Q: The target is a 2Fe-2S ferredoxin: MPKIVILPHQDLCPDGAVLEANSGETILDAALRNGIEIEHACEKSCACTTCHCIVREGFDSLPESSEQEDDMLDKAWGLEPESRLSCQARVTDEDLVVEIPRYTINHAREH

The starting binder is a nanobody, numbered sequentially along its chain: QVQLVESGGGLVQAGGSLRLSCAASGSTSSIALMGWYRQAPGKERELVAAITVKFGVTYYADSVKGRFTISRDNAKNTVYLQMNSLKPEDTAVYYCAANDAANNAIYWGQGTQVTVSS

This is the structural model for those sequences.
Amino acid sequence: MPKIVILPHQDLCPDGAVLEANSGETILDAALRNGIEIEHACEKSCACTTCHCIVREGFDSLPESSEQEDDMLDKAWGLEPESRLSCQARVTDEDLVVEIPRYTINHAREH
Amino acid sequence: QVQLVESGGGLVQAGGSLRLSCAASGSTSSIALMGWYRQAPGKERELVAAITVKFGVTYYADSVKGRFTISRDNAKNTVYLQMNSLKPEDTAVYYCAANDAANNAIYWGQGTQVTVSS
């Protein structure tokens, strides 16, 4: 089973976390199943940036983001080249290291 | 089942440097994240730096960025914290910690004292 290491996050997992994920599971679903409550204000519909994460390692192993995901990510606070929406990013068979941004901005209402 | 032994603490003048070491032994195959915490008198323990075992991805608290460097020797299951430009407010007991992927538990070392004099 691929592993996801989540870097320390003061609110969600202050000590970090190590998750076992199922192939094809989203990063968000793996986190939620393990009690790491990443925000997902649009209910995983790819219409907000609250589930924004940064894939520090293993980014190239993920299926390519859709145009809808990319358009939404352009609105994210703290966007980086390896940013994904955790509700859209499906784990393959490679291990990941994921950072959850400390702050997000809910753009669903304005967009 | 995992033992962590810290070393390298001591007394140092402000502006100086120290290097902490943490050797892990026992059932270490499922350790995926290691780190350093510190606790000053009258304060809560805080995470200082962490490193992932497989890929070596690092994390630093804002208060130590640019001054501290965490690293790992893969062959020896040993994590290091290089502390440069030390300040009196860095004075604390420093603890090594390791996160076990198999049971999501954290193992702790006994701590090593770092004292920074002005």
């Amino acid at each position: 089973m691929p592993k996801i290491v989540i870097l320390p996050h003061q609110d969600l997992c202050p000590d970090g976390a190590v998750l076992e994920a199922n192939s094809g599971e989203t990063i968000l679903d793996a986190a939620l199943r393990n009690g790491i409550e990443i925000e997902h204000a649009c209910e995983k519909s790819c219409a907000c940036t609250t589930c924004h994460c940064i894939v520090r390692e293993g980014f190239d192993s993920l299926p390519e983001s859709s145009e809808q995901e990319d358009d939404m990510l352009d609105k994210a606070w703290g966007l980086e080249p390896e940013s994904r929406l955790s509700c859209q990013a499906r784990v393959t068979d490679e291990d990941l290291v994921v950072e959850i941004p400390r702050y997000t901005i809910n753009h669903a209402r304005e967009h | 089942q995992v033992q962590l032994v810290e070393s390298g603490g001591g007394l140092v003048q402000a502006g100086g440097s120290l290097r902490l070491s943490c050797a892990a032994s026992g059932s270490t195959s499922s350790i995926a994240l290691m780190g350093w915490y510190r606790q000053a008198p009258g304060k809560e323990r805080e995470l200082v730096a962490a490193i992932t075992v497989k890929f070596g991805v690092t994390y630093y608290a804002d208060s130590v960025k640019g001054r501290f460097t965490i690293s790992r020797d893969n062959a020896k299951n040993t994590v290091y914290l290089q502390m440069n430009s030390l300040k009196p407010e860095d004075t604390a007991v420093y603890y090594c910690a390791a996160n076990d992927a198999a049971n999501n538990a954290i193992y702790w070392g006994q701590g090593t004292q770092v004292t920074v004099s002005s």

How does it sit?

A: Every structure and binding outcome here is computed rather than measured. The binder's CDR2 covers the target's strand residues Val5, Glu57 and Val97 and reaches nearby Leu7, Pro8 and Asp95. CDR1 and CDR3 meet the target's stretch from Asp15 to Val18. In the binder's framework, Tyr37 hydrogen-bonds to Asp15, Leu47 rests against Pro8, and Asp62 pairs with Arg102. Each round alters the binder and is compared with the template, the best design so far.

Q: What does Lys54→Tyr do in CDR2?

A: It is predicted to diminish binding sharply. Lys54 forms a salt bridge with the target's Asp95, and the variant has no reliable pose. Tyrosine lacks the positive charge, which probably explains the loss.

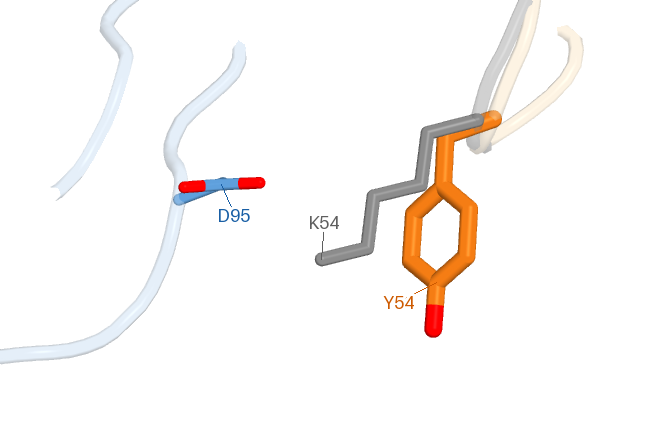
Lys54→Tyr near Asp95, with the old side chain gray, the new one orange and target residues blue. Dashes in these pictures mark polar contacts in a single prediction; the text goes by what most predictions agree on, which may be fewer bonds.

Q: What about Val57→Leu with Thr58→Val, also in CDR2?

A: Predicted affinity is far lower. Val57 nestles among the target's Leu7, Glu57 and Val97, while Thr58 has no lasting contact. The variant cannot be placed with confidence. Leucine may crowd that spot, but either change could be responsible.

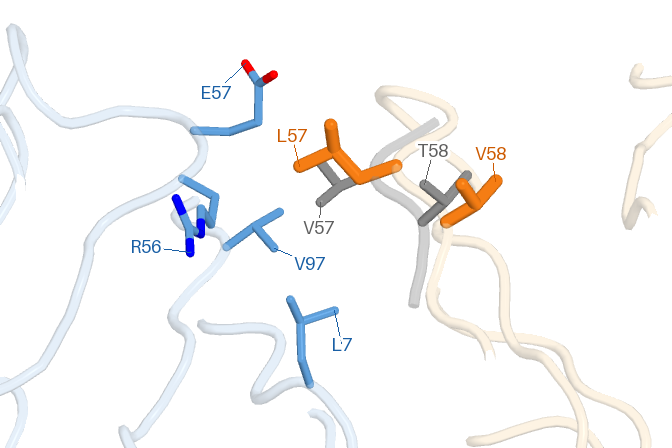
Val57→Leu and Thr58→Val with the target's Leu7, Arg56, Glu57 and Val97.

Q: And Leu33→Tyr in CDR1 with Thr52→Arg in CDR2?

A: The pair is predicted to be very harmful. Leu33 lies against the target's Gly16, and Thr52 against Val5 and Val97. Both replacements are bulkier, and arginine brings charge to a greasy patch, either of which might explain why no dependable pose remains.

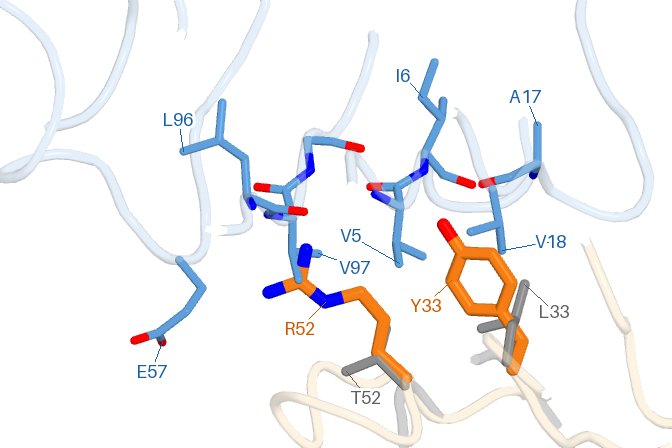
Leu33→Tyr and Thr52→Arg overlaid on the template's pose, near the target's Val5, Val18 and Val97.

Q: How does Leu33→Ser fare with Tyr59→Phe in CDR2?

A: It is a large predicted loss, leaving the binder's placement uncertain. Serine offers less nonpolar surface to the target's Gly16. Phenylalanine keeps the ring that meets Pro8 but drops the hydroxyl. Their effects cannot be separated.

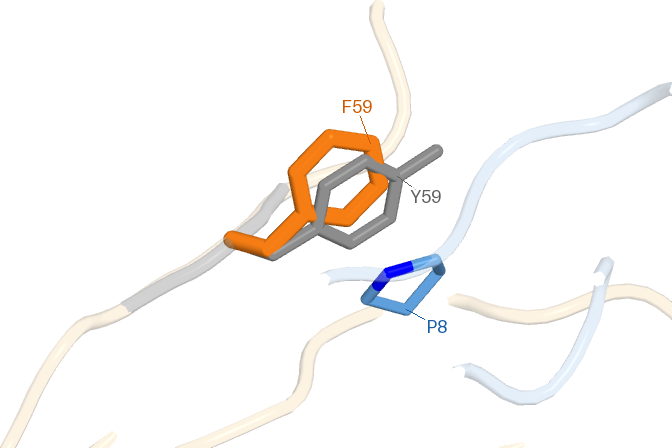
Tyr59→Phe overlaid on the template's pose, beside the target's Pro8.

Q: What follows from Phe55→Trp in CDR2 and Asn99→Asp in CDR3?

A: Predicted binding falls steeply. Phe55 lies across the target's Glu57, Asp95 and Val97, and Asn99 hydrogen-bonds to Asp15's backbone. The variant finds no convincing pose. Tryptophan may be too big, or the new aspartate may repel Asp15.

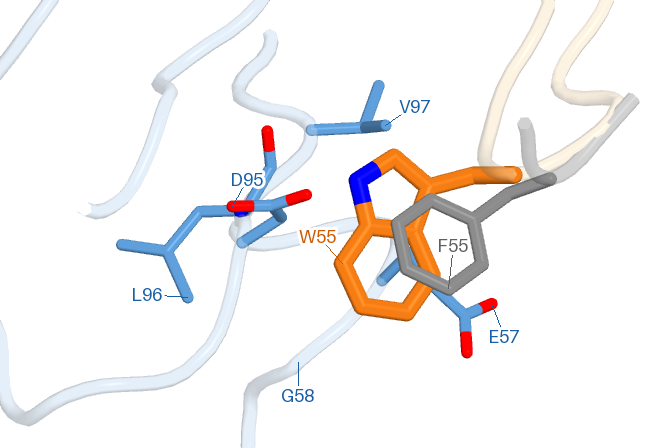
Phe55→Trp overlaid on the template's pose, near the target's Glu57, Asp95 and Val97.

Q: And Leu33→Pro alone?

A: This is predicted to be highly harmful. Leucine's contact with the target's Gly16 gives way to an unresolved interface. Proline shortens the side chain and removes a backbone hydrogen-bond donor, so it may distort CDR1.

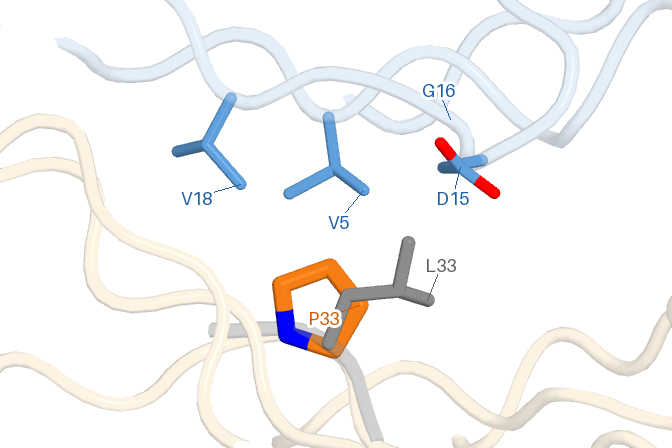
Leu33→Pro overlaid on the template's pose, near the target's Val5, Asp15, Gly16 and Val18.

Q: What about Ala50→Ile and Lys54→Asn in CDR2?

A: Together they are predicted to diminish binding greatly, and no trustworthy pose emerges. Ala50 only grazes the target's Pro8. Asparagine, like tyrosine, cannot form the salt bridge to Asp95, though isoleucine's bulk could also contribute.

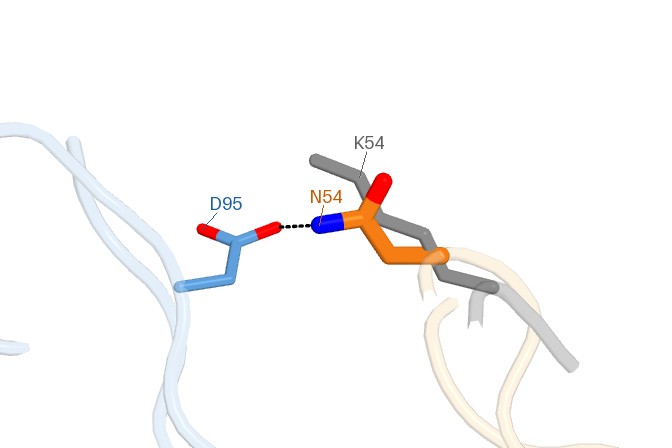
Lys54→Asn beside the target's Asp95.

Q: What does Phe55→Leu do by itself?

A: It brings a large predicted loss. The ring's contacts with the target's Glu57, Asp95 and Val97 have no reliably modelled replacement. Leucine is also hydrophobic, so the broad, flat shape seems to matter.

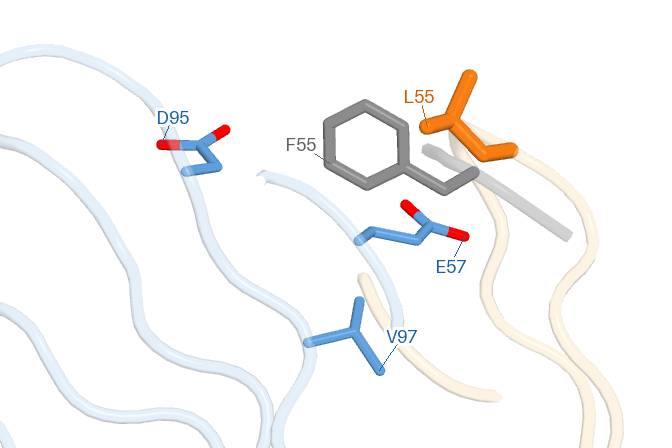
Phe55→Leu with the target's Glu57, Asp95 and Val97.

Q: And Leu33→Val with Tyr59→Asp?

A: Predicted affinity is much lower, and the pose is uncertain. Valine has less reach toward the target's Gly16, while aspartate replaces the ring against Pro8 with a small charged group. Either could weaken the packing.

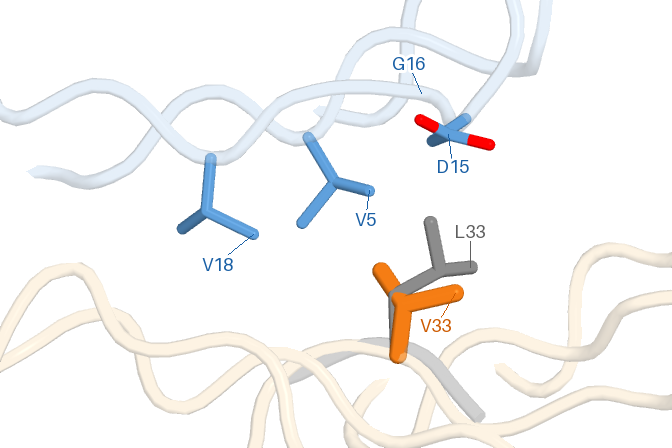
Leu33→Val overlaid on the template's pose, near the target's Val5, Asp15, Gly16 and Val18.

Q: How does Asn99→Gln fare in CDR3?

A: It is predicted to boost binding and becomes the template. Both amides hydrogen-bond to the backbone of the target's Asp15, so the contacts do not explain the gain. Glutamine's extra length may allow better geometry.

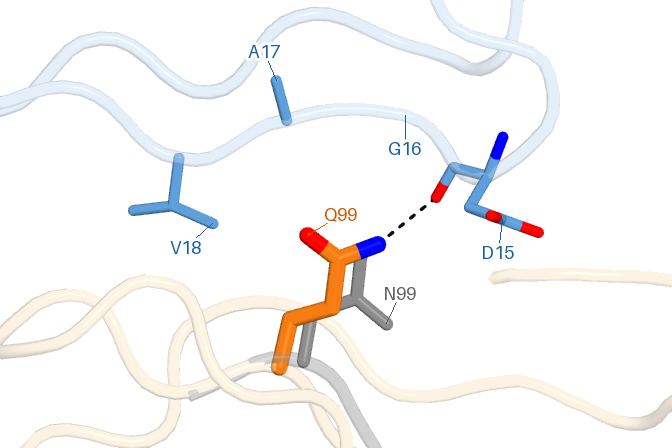
Asn99→Gln beside the target's Asp15, Gly16, Ala17 and Val18.

Q: What about Asn104→Lys and Ile106→Lys in CDR3?

A: The pair is a predicted gain, and both join the template. Asn104 only brushes the target's Val18 and Asn34, whereas Lys104 hydrogen-bonds to Asn34. Lys106 keeps isoleucine's packing against Asp15 and adds a salt bridge to it. Long, positive side chains plausibly suit this acidic area, though neither earns the credit alone.

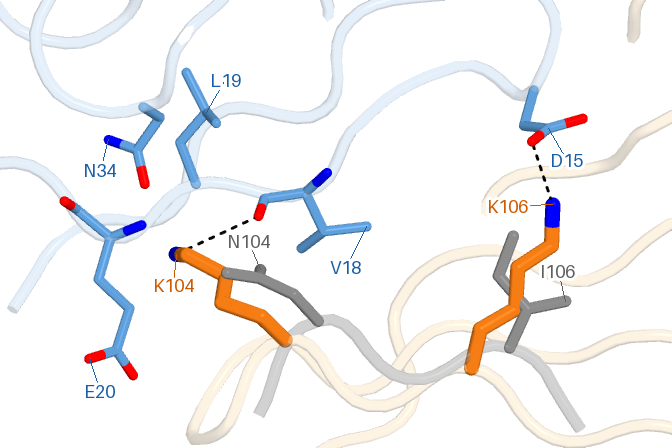
Asn104→Lys and Ile106→Lys with the target's Asp15, Val18, Glu20 and Asn34.

Q: And Thr52→Met?

A: It is predicted to be severely harmful. Threonine fits against the target's Val5 and Val97, but with methionine the binder has no clear placement. Since a nonpolar replacement also fares badly, space is probably the constraint.

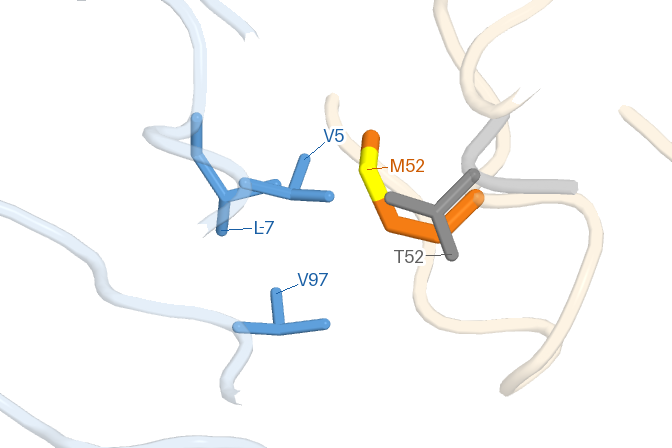
Thr52→Met near the target's Val5, Leu7 and Val97.

Q: What do Asn103→Thr and Ala105→Pro do in CDR3?

A: They are predicted to be helpful, and both enter the template. Neither old residue holds a steady contact, but Thr103 now meets the target's Ala17 and Pro105 meets Asp15. The loop's other contacts shift too. Gln99's hydrogen bond moves from Asp15's backbone to Gly16's, Ala101 leaves Lys3 and Val18 for Glu20, and Ala102 gains a backbone-to-backbone hydrogen bond with Val18. Together the changes may brace the loop along the target's strand.

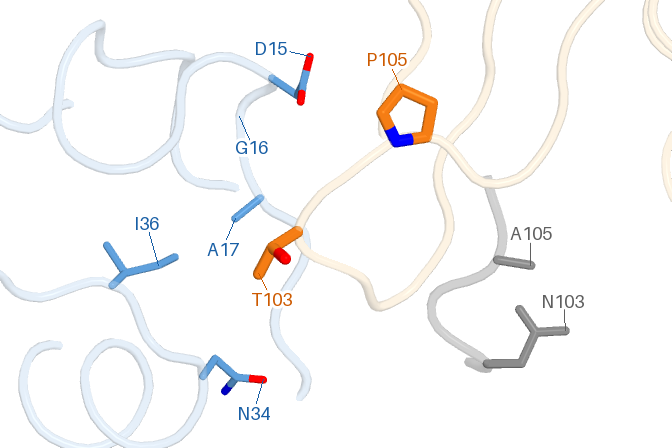
Asn103→Thr and Ala105→Pro near the target's Asp15, Gly16 and Ala17, with the old binder overlaid on the new pose.

Q: What about Phe55→Val with Tyr59→Asp?

A: Predicted affinity drops a long way, with no credible pose. The binder gives up one ring against the target's Glu57, Asp95 and Val97 and another against Pro8. Lost packing is a likely cause, at either site or both.

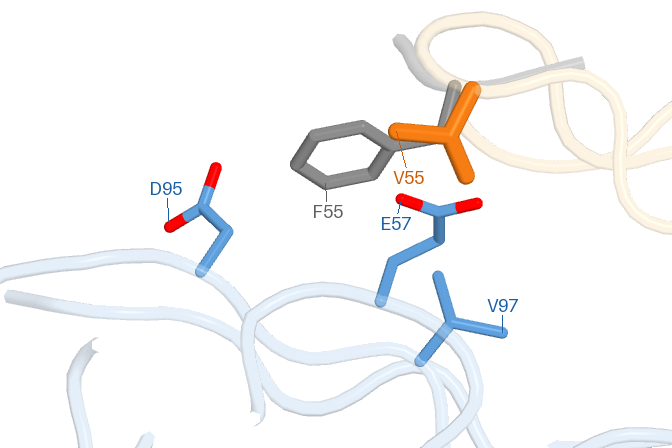
Phe55→Val with the target's Glu57, Asp95 and Val97.

Q: And Leu33→Ile with Asp100→Glu in CDR3?

A: The pair is predicted to be harmless but no real gain, so the template stays. Leu33 by now touches the target's Val5 and Gly16; isoleucine touches Val5 and Val18, while Thr52 loses its Val5 contact. Either acid at 100 merely skims Val18. A similarly sized hydrophobic residue seems tolerable at 33.

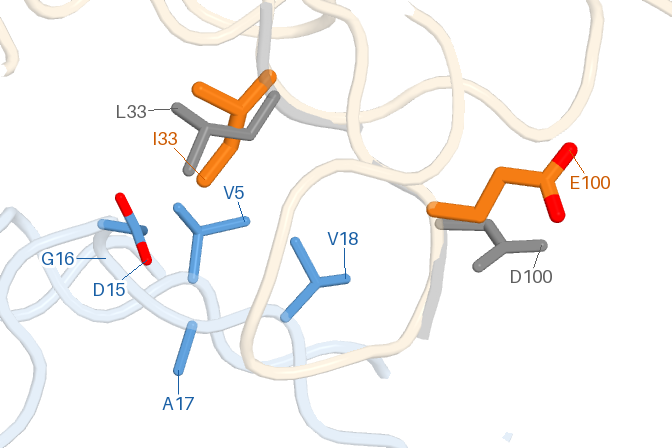
Leu33→Ile and Asp100→Glu with the target's Val5, Gly16 and Val18.

Q: How do Thr52→Tyr and Gln99→Lys fare?

A: They give a large predicted loss and no settled pose. Tyrosine may overfill threonine's place by the target's Val5 and Val97, as methionine seems to. Lysine also replaces the amide bonded to Gly16's backbone, so the cause is ambiguous.

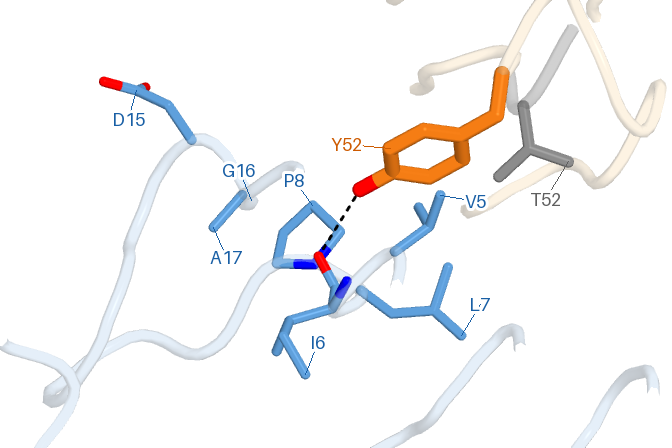
Thr52→Tyr near the target's Val5, Leu7, Pro8 and Gly16.

Q: Which design is best overall?

A: The one carrying Asn99→Gln, Asn103→Thr, Asn104→Lys, Ala105→Pro and Ile106→Lys, all in CDR3. Its interface is confidently modelled, and its predicted binding is far better than the starting design's.

Its sequence is: QVQLVESGGGLVQAGGSLRLSCAASGSTSSIALMGWYRQAPGKERELVAAITVKFGVTYYADSVKGRFTISRDNAKNTVYLQMNSLKPEDTAVYYCAAQDAATKPKYWGQGTQVTVSS

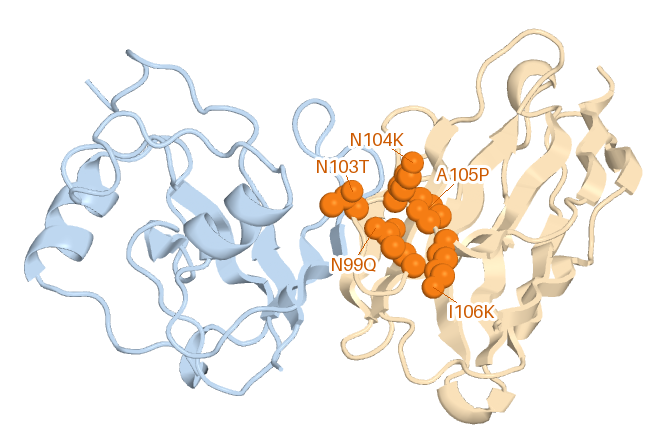
The final complex, with the target pale blue, the binder pale orange and the changed side chains as orange spheres.

Q: What does this target want from a binder?

A: The predictions favor keeping CDR2 intact: a compact threonine at 52 against the target's valines, a positive lysine at 54 for Asp95, and phenylalanine's ring at 55. Val57 and Tyr59 also look worth keeping, though they change only in pairs. Position 33 suits leucine or isoleucine, and framework residues Tyr37, Leu47 and Asp62 hold their contacts in the final design.

In CDR3, the predictions favor neutral glutamine at 99 and the Thr103 and Pro105 pair along the target's Asp15 to Val18 stretch. They also favor the lysine pair at 104 and 106, although its contacts are not evident in the final model. They argue against bulk at 52, losing the charge at 54, losing the ring at 55, and proline at 33.